User: The target is the flagellar protein FlgN from Hyphomicrobiales.

Target sequence: MNDEVKRISQAIKSRDEAEMLLRRIGDSMVKLVQIFEKETKLVEAGQISRAAQLTQEKTDLAAMYLREIELLKSNAGFIGQTVPVLVDELRRAHQTFREILSHNLRVVATAQSVAEGIMRGASEEAARKSSPQGYGSNGKVAAPARGGRPVMVSRAS

Starting minibinder: MDEDFEEIAERLGKLIVEFEELLKEYEDGDDDDEENRRRIEMLKQALDYVKALLKTVRKFMPIFDLIDDLYPKRKNKKKKDDDIF

Co-folded model of the target and the binder:
Amino acid sequence: MNDEVKRISQAIKSRDEAEMLLRRIGDSMVKLVQIFEKETKLVEAGQISRAAQLTQEKTDLAAMYLREIELLKSNAGFIGQTVPVLVDELRRAHQTFREILSHNLRVVATAQSVAEGIMRGASEEAARKSSPQGYGSNGKVAAPARGGRPVMVSRAS
Amino acid sequence: MDEDFEEIAERLGKLIVEFEELLKEYEDGDDDDEENRRRIEMLKQALDYVKALLKTVRKFMPIFDLIDDLYPKRKNKKKKDDDIF
Repeated sequence: MNDEVKRISQAIKSRDEAEMLLRRIGDSMVKLVQIFEKETKLVEAGQISRAAQLTQEKTDLAAMYLREIELLKSNAGFIGQTVPVLVDELRRAHQTFREILSHNLRVVATAQSVAEGIMRGASEEAARKSSPQGYGSNGKVAAPARGGRPVMVSRAS
Repeated sequence: MDEDFEEIAERLGKLIVEFEELLKEYEDGDDDDEENRRRIEMLKQALDYVKALLKTVRKFMPIFDLIDDLYPKRKNKKKKDDDIF
């Protein structure tokens, strides 16, 4: 049997190996939580392009976590018999991780609404400039004292 | 609570479609307007982010399904696979 990481089906055959796998999974979850929190803050601040820069690291961590979970599944009988208390701890950590991911996704859905507002604000400005008279019949023009939402219309440039 | 993840992924997918449709309308507009171009570029970056996020969530969904299959106490929506935990 070739144990040089041949594949996902690398066997876990000792308590120490099972414990190390569960520790790696926990470590991967912690790293993912940290990047979710960083992403959430950037999205809430409207910094969509900077949040997008976290995507590669997040995807790499997810792939590592997936490989580790697949290895756990491939050895589930042995691990469940050998370290049942650690498995129960992992179950609880998994429930917490789901909540954190779910929260992150709701924040991202909110950020999509922010980005959509940016698009809508841009569309309204373009429509005002290119067309017409029907819109601004009240005499106020787009003066500098405009109180729009800063994130939606702010352009750093 | 697996349904929360699937619901969120569906909402992100709908958002992507809506962004793509809206972006297409902007791209069909005035190509020479520099402000329009900058807005298109900002929206493309946001769309790329939402797409990348959906890909990440969809990678996590199989992981959580696998973990749920490992913990048969999750019940009972379908067969318990009781093979390990």

All structures and binding outcomes here are model predictions, not measurements.

What does Ala46Val + Ile84Val do to the binder?

Advisor: The modelled interaction is essentially unchanged. In the binder's second helix, Ala46 only grazes target Ile48 and Ala115, and valine grazes just Ile48. In the tail, the shorter Val84 loses Ile84's contact with target Ala76, which seems dispensable. The starting design remains the parent sequence.

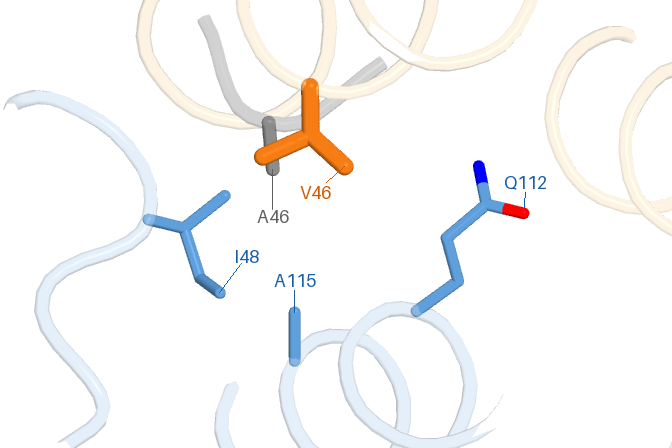
Ala46Val near target Ile48, Gln112 and Ala115, with old side chains gray, new ones orange and target residues blue. Throughout, dashed lines are the polar contacts of just the one model drawn; the description keeps to bonds found in a majority of the models.

User: How about Phe5Val + Arg11Leu + Leu12Trp, in the first helix?

Advisor: The modelled interaction gets weaker. In the parent sequence, Phe5 rests on target Leu101 and Leu105, while Arg11 and Leu12 skim target Ala109 and Val108. Lost aromatic packing or a crowded tryptophan could be responsible, but the candidate has no reliable pose to check this against.

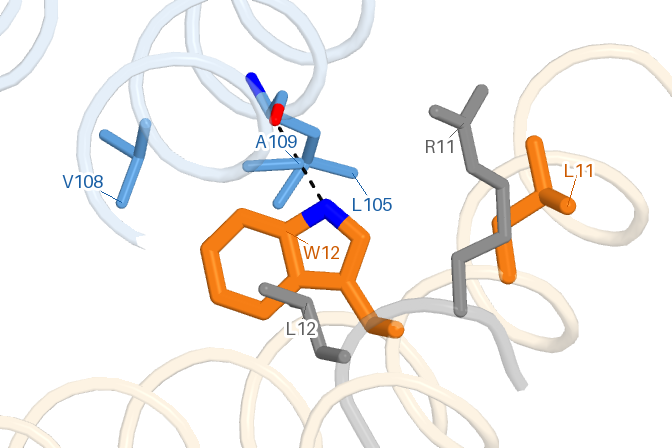
Leu12Trp and Arg11Leu near target Leu105, Val108 and Ala109.

User: And Ile8Met + Leu23Met + Phe85Glu?

Advisor: The modelled interaction holds level. In the first helix, Met8 keeps isoleucine's contact with target Leu105, and position 23 stays off the target. Terminal Phe85 lies on a largely hydrophobic patch including target Leu72, Ala76 and Val87. Charged glutamate leaves it, suggesting that the tail contributes little.

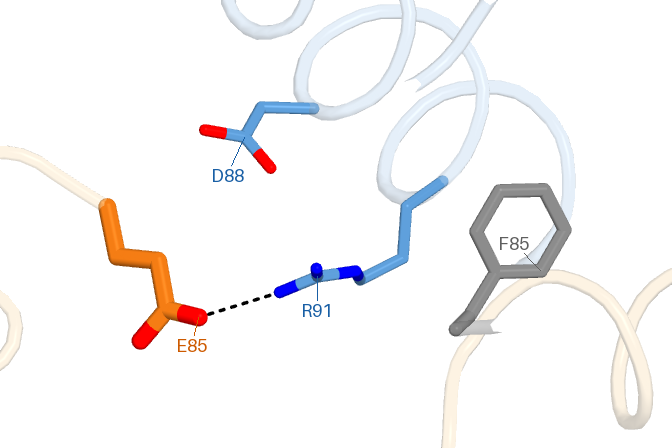
Phe85Glu with target Asp88 and Arg91, the old binder overlaid on the new pose.

User: What happens with Ile8Thr + Leu15Tyr + Phe85Tyr?

Advisor: There is no real change in the modelled interaction. Thr8 still meets target Leu105, and Tyr85 disengages. In the first helix, Tyr15 retains leucine's contact with target Gln112, adds Ser113 and hydrogen-bonds to the Ala109 backbone. However, the binder shifts and its Phe19 and Leu22 leave target Met119, perhaps cancelling the gain.

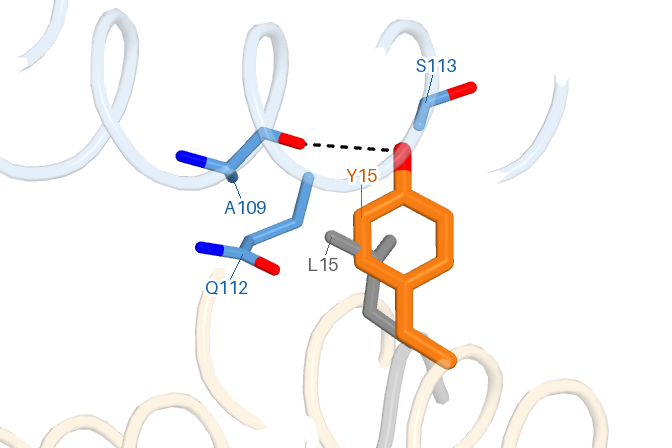
Leu15Tyr with target Ala109, Gln112 and Ser113.

User: What about Leu23Met + Ile84Met?

Advisor: The modelled interaction stays about the same. Position 23 still has no lasting contact, and Met84 lets go of target Ala76. The binder moves and loses two salt bridges, from its Asp2 to target Arg98 and its Arg39 to target Glu125, so neither looks essential.

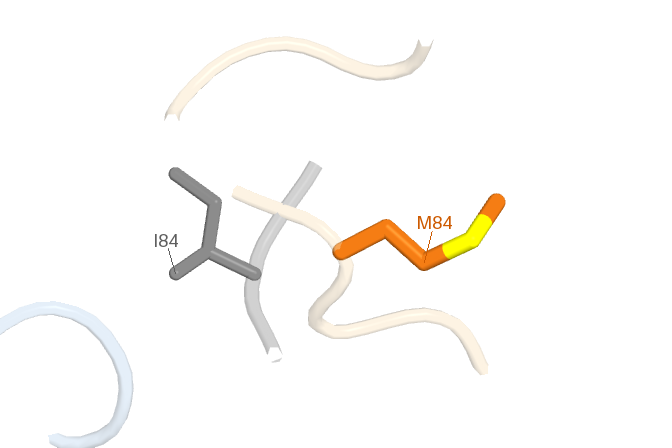
Ile84Met, the old binder overlaid on the new pose, with no target residue close enough to draw.

User: How does Leu15Gln + Arg39Val + Phe85Asp fare?

Advisor: It leaves the modelled interaction much as it is. In a shifted pose, Gln15 trades packing against target Gln112 for a hydrogen bond to the Ala109 backbone. Val39, in the second helix, cannot make arginine's salt bridge to target Glu125, and Asp85 leaves the hydrophobic patch.

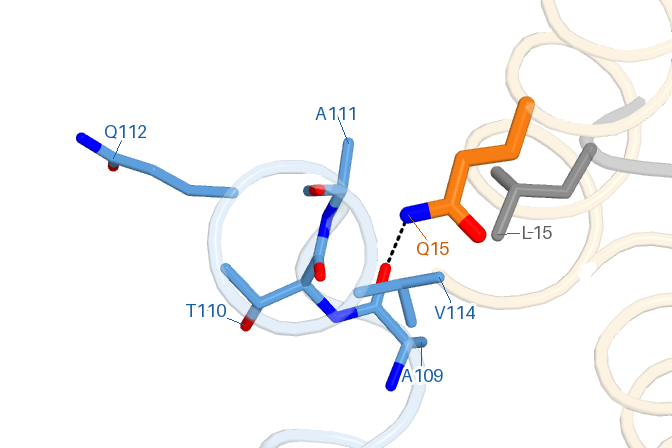
Leu15Gln with target Ala109, Thr110, Gln112 and their neighbors.

User: What of Asp2Pro + Phe60Tyr + Leu66Glu?

Advisor: The modelled interaction neither strengthens nor weakens appreciably. Pro2 gives up the salt bridge to target Arg98. In the second helix, Phe60 sits among target Leu32, Phe36, Ala62 and Leu101. Tyrosine keeps Phe36 and Leu101, and hydrogen-bonds to target Asn104, plausibly accommodating its hydroxyl. Glu66 pairs with target Lys73, which leucine only rests against, but also approaches the like-charged Glu70.

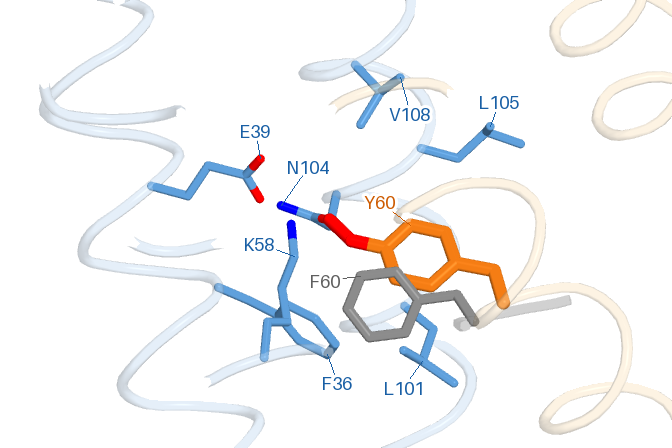
Phe60Tyr with target Phe36, Leu101, Asn104 and neighbors, the old binder overlaid on the new pose.

User: And Ile8Val + Leu23Ile?

Advisor: The modelled interaction is comparable to that of the parent sequence. Val8 reaches target Leu105, as isoleucine, methionine and threonine do, so this position seems tolerant. Position 23 again makes no persistent contact.

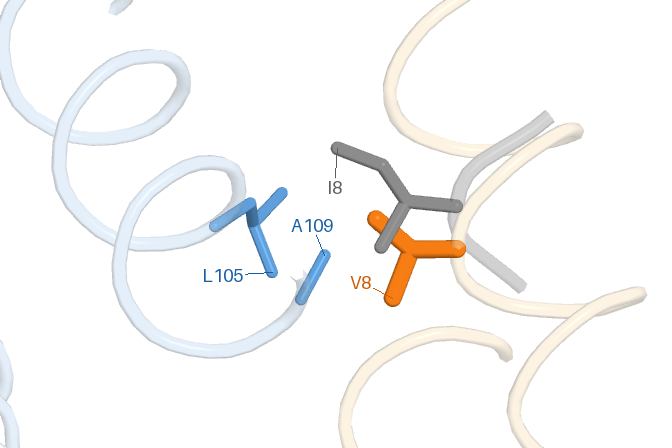
Ile8Val with target Leu105 and Ala109, the old binder overlaid on the new pose.

User: What does Ala52Lys + Leu70Tyr do?

Advisor: It makes little difference to the modelled interaction. Lys52, in the second helix, meets target Thr55 just as alanine does. At that helix's end, Leu70 touches target Leu72 and Lys73, whereas tyrosine touches Ile69 and Lys73. The binder shifts, exchanging some contacts for others.

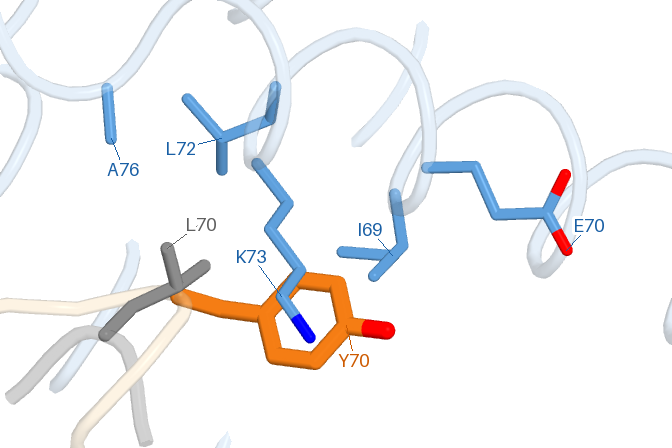
Leu70Tyr with target Ile69, Leu72, Lys73 and neighbors.

User: How about Leu53Trp + Phe60Ala + Ile63Phe?

Advisor: This candidate weakens the modelled interaction. All three positions line the second helix's binding face, with Leu53 on target Val108, Phe60 in its hydrophobic pocket, and Ile63 on target Tyr65 and Leu66. Emptying the pocket while enlarging its neighbors may spoil the fit, though no dependable pose emerges to confirm that.

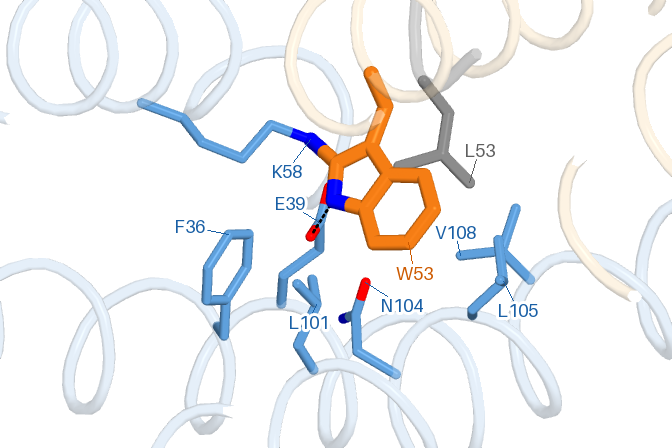
Leu53Trp with target Phe36, Leu105, Val108 and neighbors.

User: What happens with Gln45Phe + Leu70Phe?

Advisor: The modelled interaction gets much stronger, and this becomes the parent sequence. In the second helix, Gln45 only brushes target Ser49, while phenylalanine lies against Ser49 and Ala52. Phe70 keeps target Leu72 and reaches Ala76 and Val87, a nonpolar patch that may suit a ring without tyrosine's hydroxyl. The binder also shifts: its Ile8 and Leu12 gain contacts, and its Arg11 hydrogen-bonds to target Thr110. The two edits' shares cannot be separated.

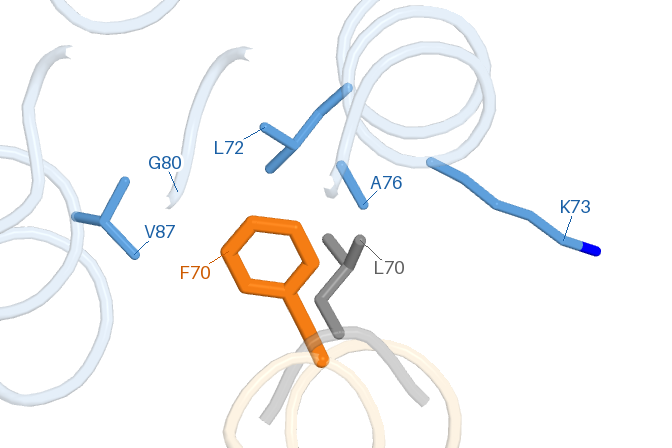
Leu70Phe with target Leu72, Ala76, Val87 and neighbors.

User: What about Glu3Asp + Glu25Leu + Leu53Phe?

Advisor: Against the updated parent sequence, the modelled interaction gets weaker. Position 3 stays off the target. In the first helix, Leu25 loses glutamate's hydrogen bond to target Ser123 and scarcely reaches it. Phe53 adds target Glu39 and Leu105 to Val108, but binder Thr56 loses target Phe36, so the larger ring may disturb neighboring packing.

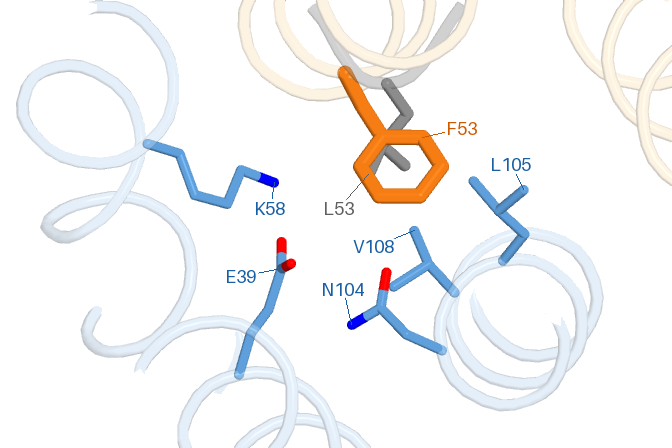
Leu53Phe with target Glu39, Leu105, Val108 and neighbors.

User: And Glu25Met + Tyr49Arg + Tyr71Phe?

Advisor: The result is a weaker modelled interaction. Met25 loses the bond to target Ser123. In the second helix, Tyr49 hydrogen-bonds to target Glu39 and packs against Ile48, Ala51, Ala52 and Val108. Arginine makes only glancing contacts, and binder Phe45 comes away too. Just past that helix, Phe71 touches more of the target than tyrosine, including Leu72 and Ile79, but apparently cannot compensate.

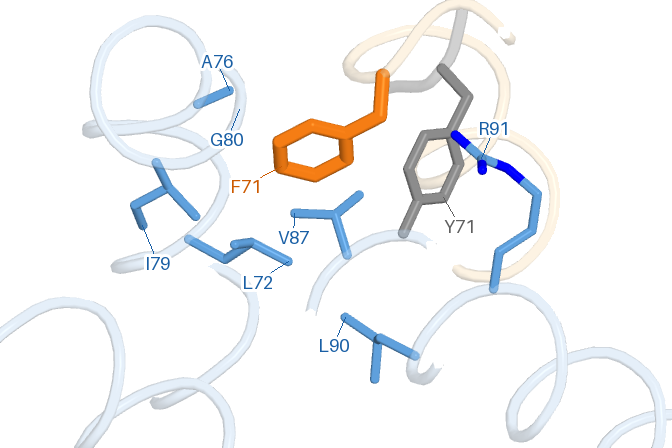
Tyr71Phe with target Leu72, Ile79, Val87, Arg91 and neighbors.

User: How does Phe45Leu + Ile67Val + Phe70Ile compare?

Advisor: The modelled interaction weakens. Leu45 loses target Ser49 and Ala52, and Ile70 retreats from target Ala76 and Val87 to Leu72 and Lys73. Val67, in the second helix, keeps isoleucine's contact with target His94. The pose shifts as well, but the losses suggest that the reach of one or both rings matters.

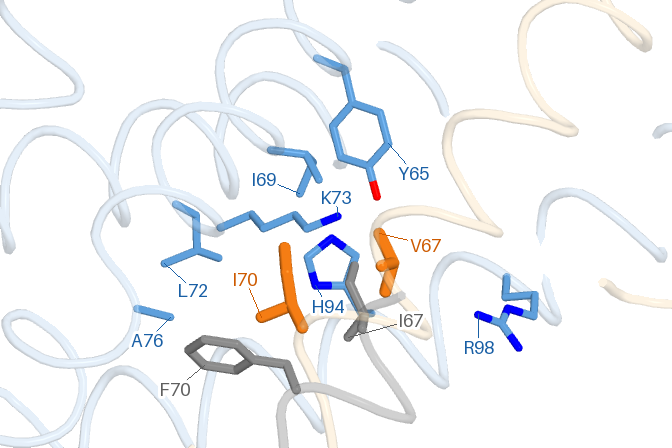
Phe70Ile and Ile67Val with target Leu72, Lys73, His94 and neighbors.

User: What does Arg11Leu + Glu25Lys + Tyr49Arg do?

Advisor: The modelled interaction gets far weaker. Leu11 trades the hydrogen bond to target Thr110 for packing on Ala109, and Lys25 preserves a bond to target Ser123. Arg49 again loses tyrosine's packing and its bond to target Glu39. That makes it the likeliest cause, since a flexible, charged chain is a poor match for this mostly nonpolar site.

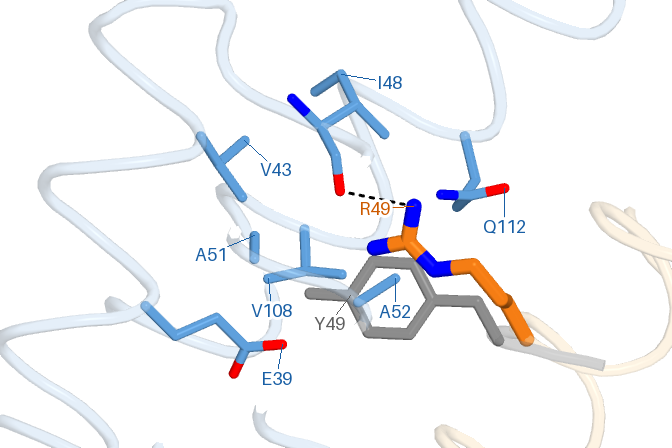
Tyr49Arg with target Glu39, Ile48, Ala52, Val108 and neighbors.

User: What about Leu53Phe + Val57Tyr + Phe60Met?

Advisor: Here the modelled interaction is weaker. Phe53 spreads onto target Glu39, Asn104 and Leu105. Tyr57, one turn along, keeps valine's contact with target Leu105, and Met60 retains all of phenylalanine's partners. These contacts do not explain the decline, though added bulk may drive the accompanying shift, which costs binder Phe5 its contact with target Leu101.

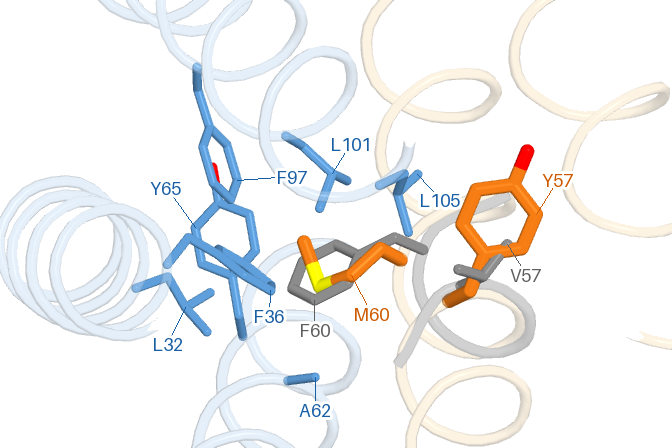
Phe60Met and Val57Tyr with target Leu32, Phe97, Leu101, Leu105 and neighbors.

User: And Arg11Leu + Glu25Phe + Ala46Ser?

Advisor: The modelled interaction gets stronger, making this the parent sequence. Leu11 has no steady contact here, but removes a positive charge beside target Arg106. Phe25 replaces the hydrogen bond to target Ser123 with packing on Ser123, Val151 and Met152, which leucine and methionine do not achieve. Ser46 turns alanine's faint contact with target Gln112 into a hydrogen bond. Any of the three could contribute.

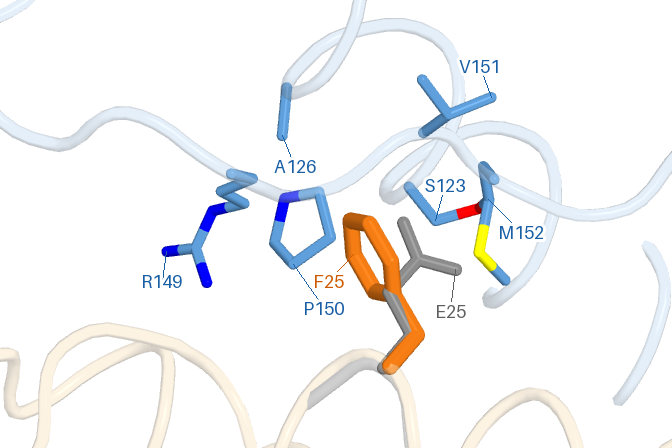
Glu25Phe with target Ser123, Val151, Met152 and neighbors.

User: What happens with Leu66Asn + Tyr71Met + Lys75Asp?

Advisor: This strengthens the modelled interaction, and the edits are carried forward. Asn66 gives up leucine's contacts with target Ile69 and Lys73, which binder Phe70 picks up. Tyr71 touches target Val87 and Arg91, while methionine adds Leu72, Leu90 and His94, plus a backbone hydrogen bond to Arg91. Its flexible chain may fit this recess better than a ring, though the edit is not isolated. Position 75, in the tail, stays off the target.

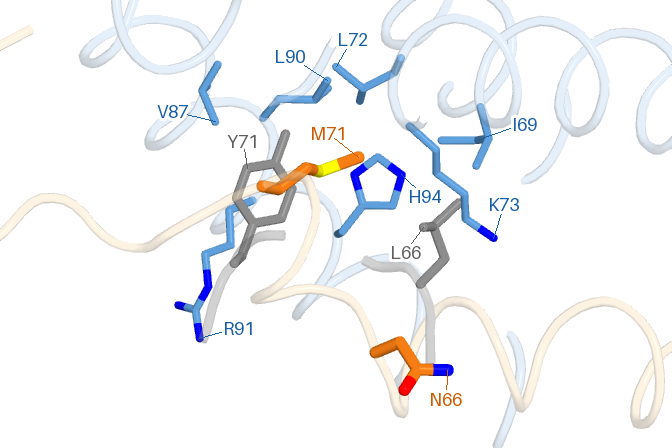
Tyr71Met and Leu66Asn with target Ile69, Leu72, Leu90, His94 and neighbors.

User: Which design is best overall?

Advisor: That last candidate, carrying Arg11Leu + Glu25Phe + Gln45Phe + Ala46Ser + Leu66Asn + Leu70Phe + Tyr71Met + Lys75Asp. Its modelled interaction is far stronger than the starting design's, and its interface is predicted with confidence.

Final sequence: MDEDFEEIAELLGKLIVEFEELLKFYEDGDDDDEENRRRIEMLKFSLDYVKALLKTVRKFMPIFDNIDDFMPKRDNKKKKDDDIF

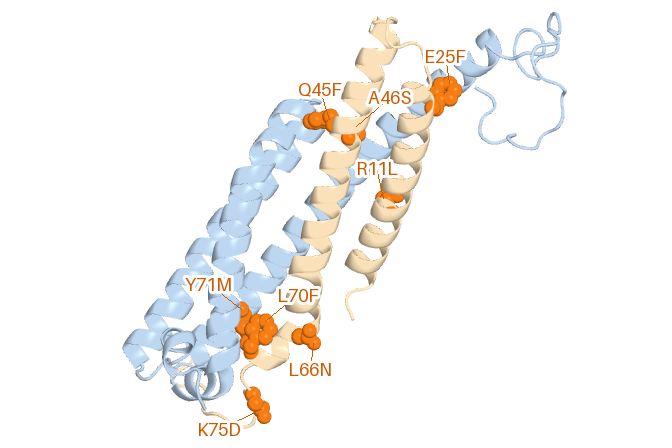
The final complex, with the target pale blue, the binder pale orange and side chains that differ from the start as orange spheres.

User: What does this target want from a binder?

Advisor: The predictions favor a long, mostly hydrophobic face on the binder's second helix. Phe45 covers target Ser49 and Ala52, Tyr49 combines packing with a hydrogen bond to target Glu39, and Leu53 and Val57 meet target Leu105. Position 60 suits an aromatic ring near target Leu101, while Phe70 and Met71 cover the nonpolar region around target Leu72. A small hydrogen-bonding side chain at 46 complements target Gln112.

On the first helix, they favor keeping Phe5 by target Leu101, an uncharged residue at 11, and phenylalanine at 25, which ends up against target Ser123, Ala126 and Ala127. Positions 8, 15, 23, 84 and 85 appear tolerant in the starting design.

The predictions argue against arginine at 49, large rings at 53, alanine at 60, and shrinking the rings at 45 and 70. Each appears only alongside other edits, so these cautions are inferences.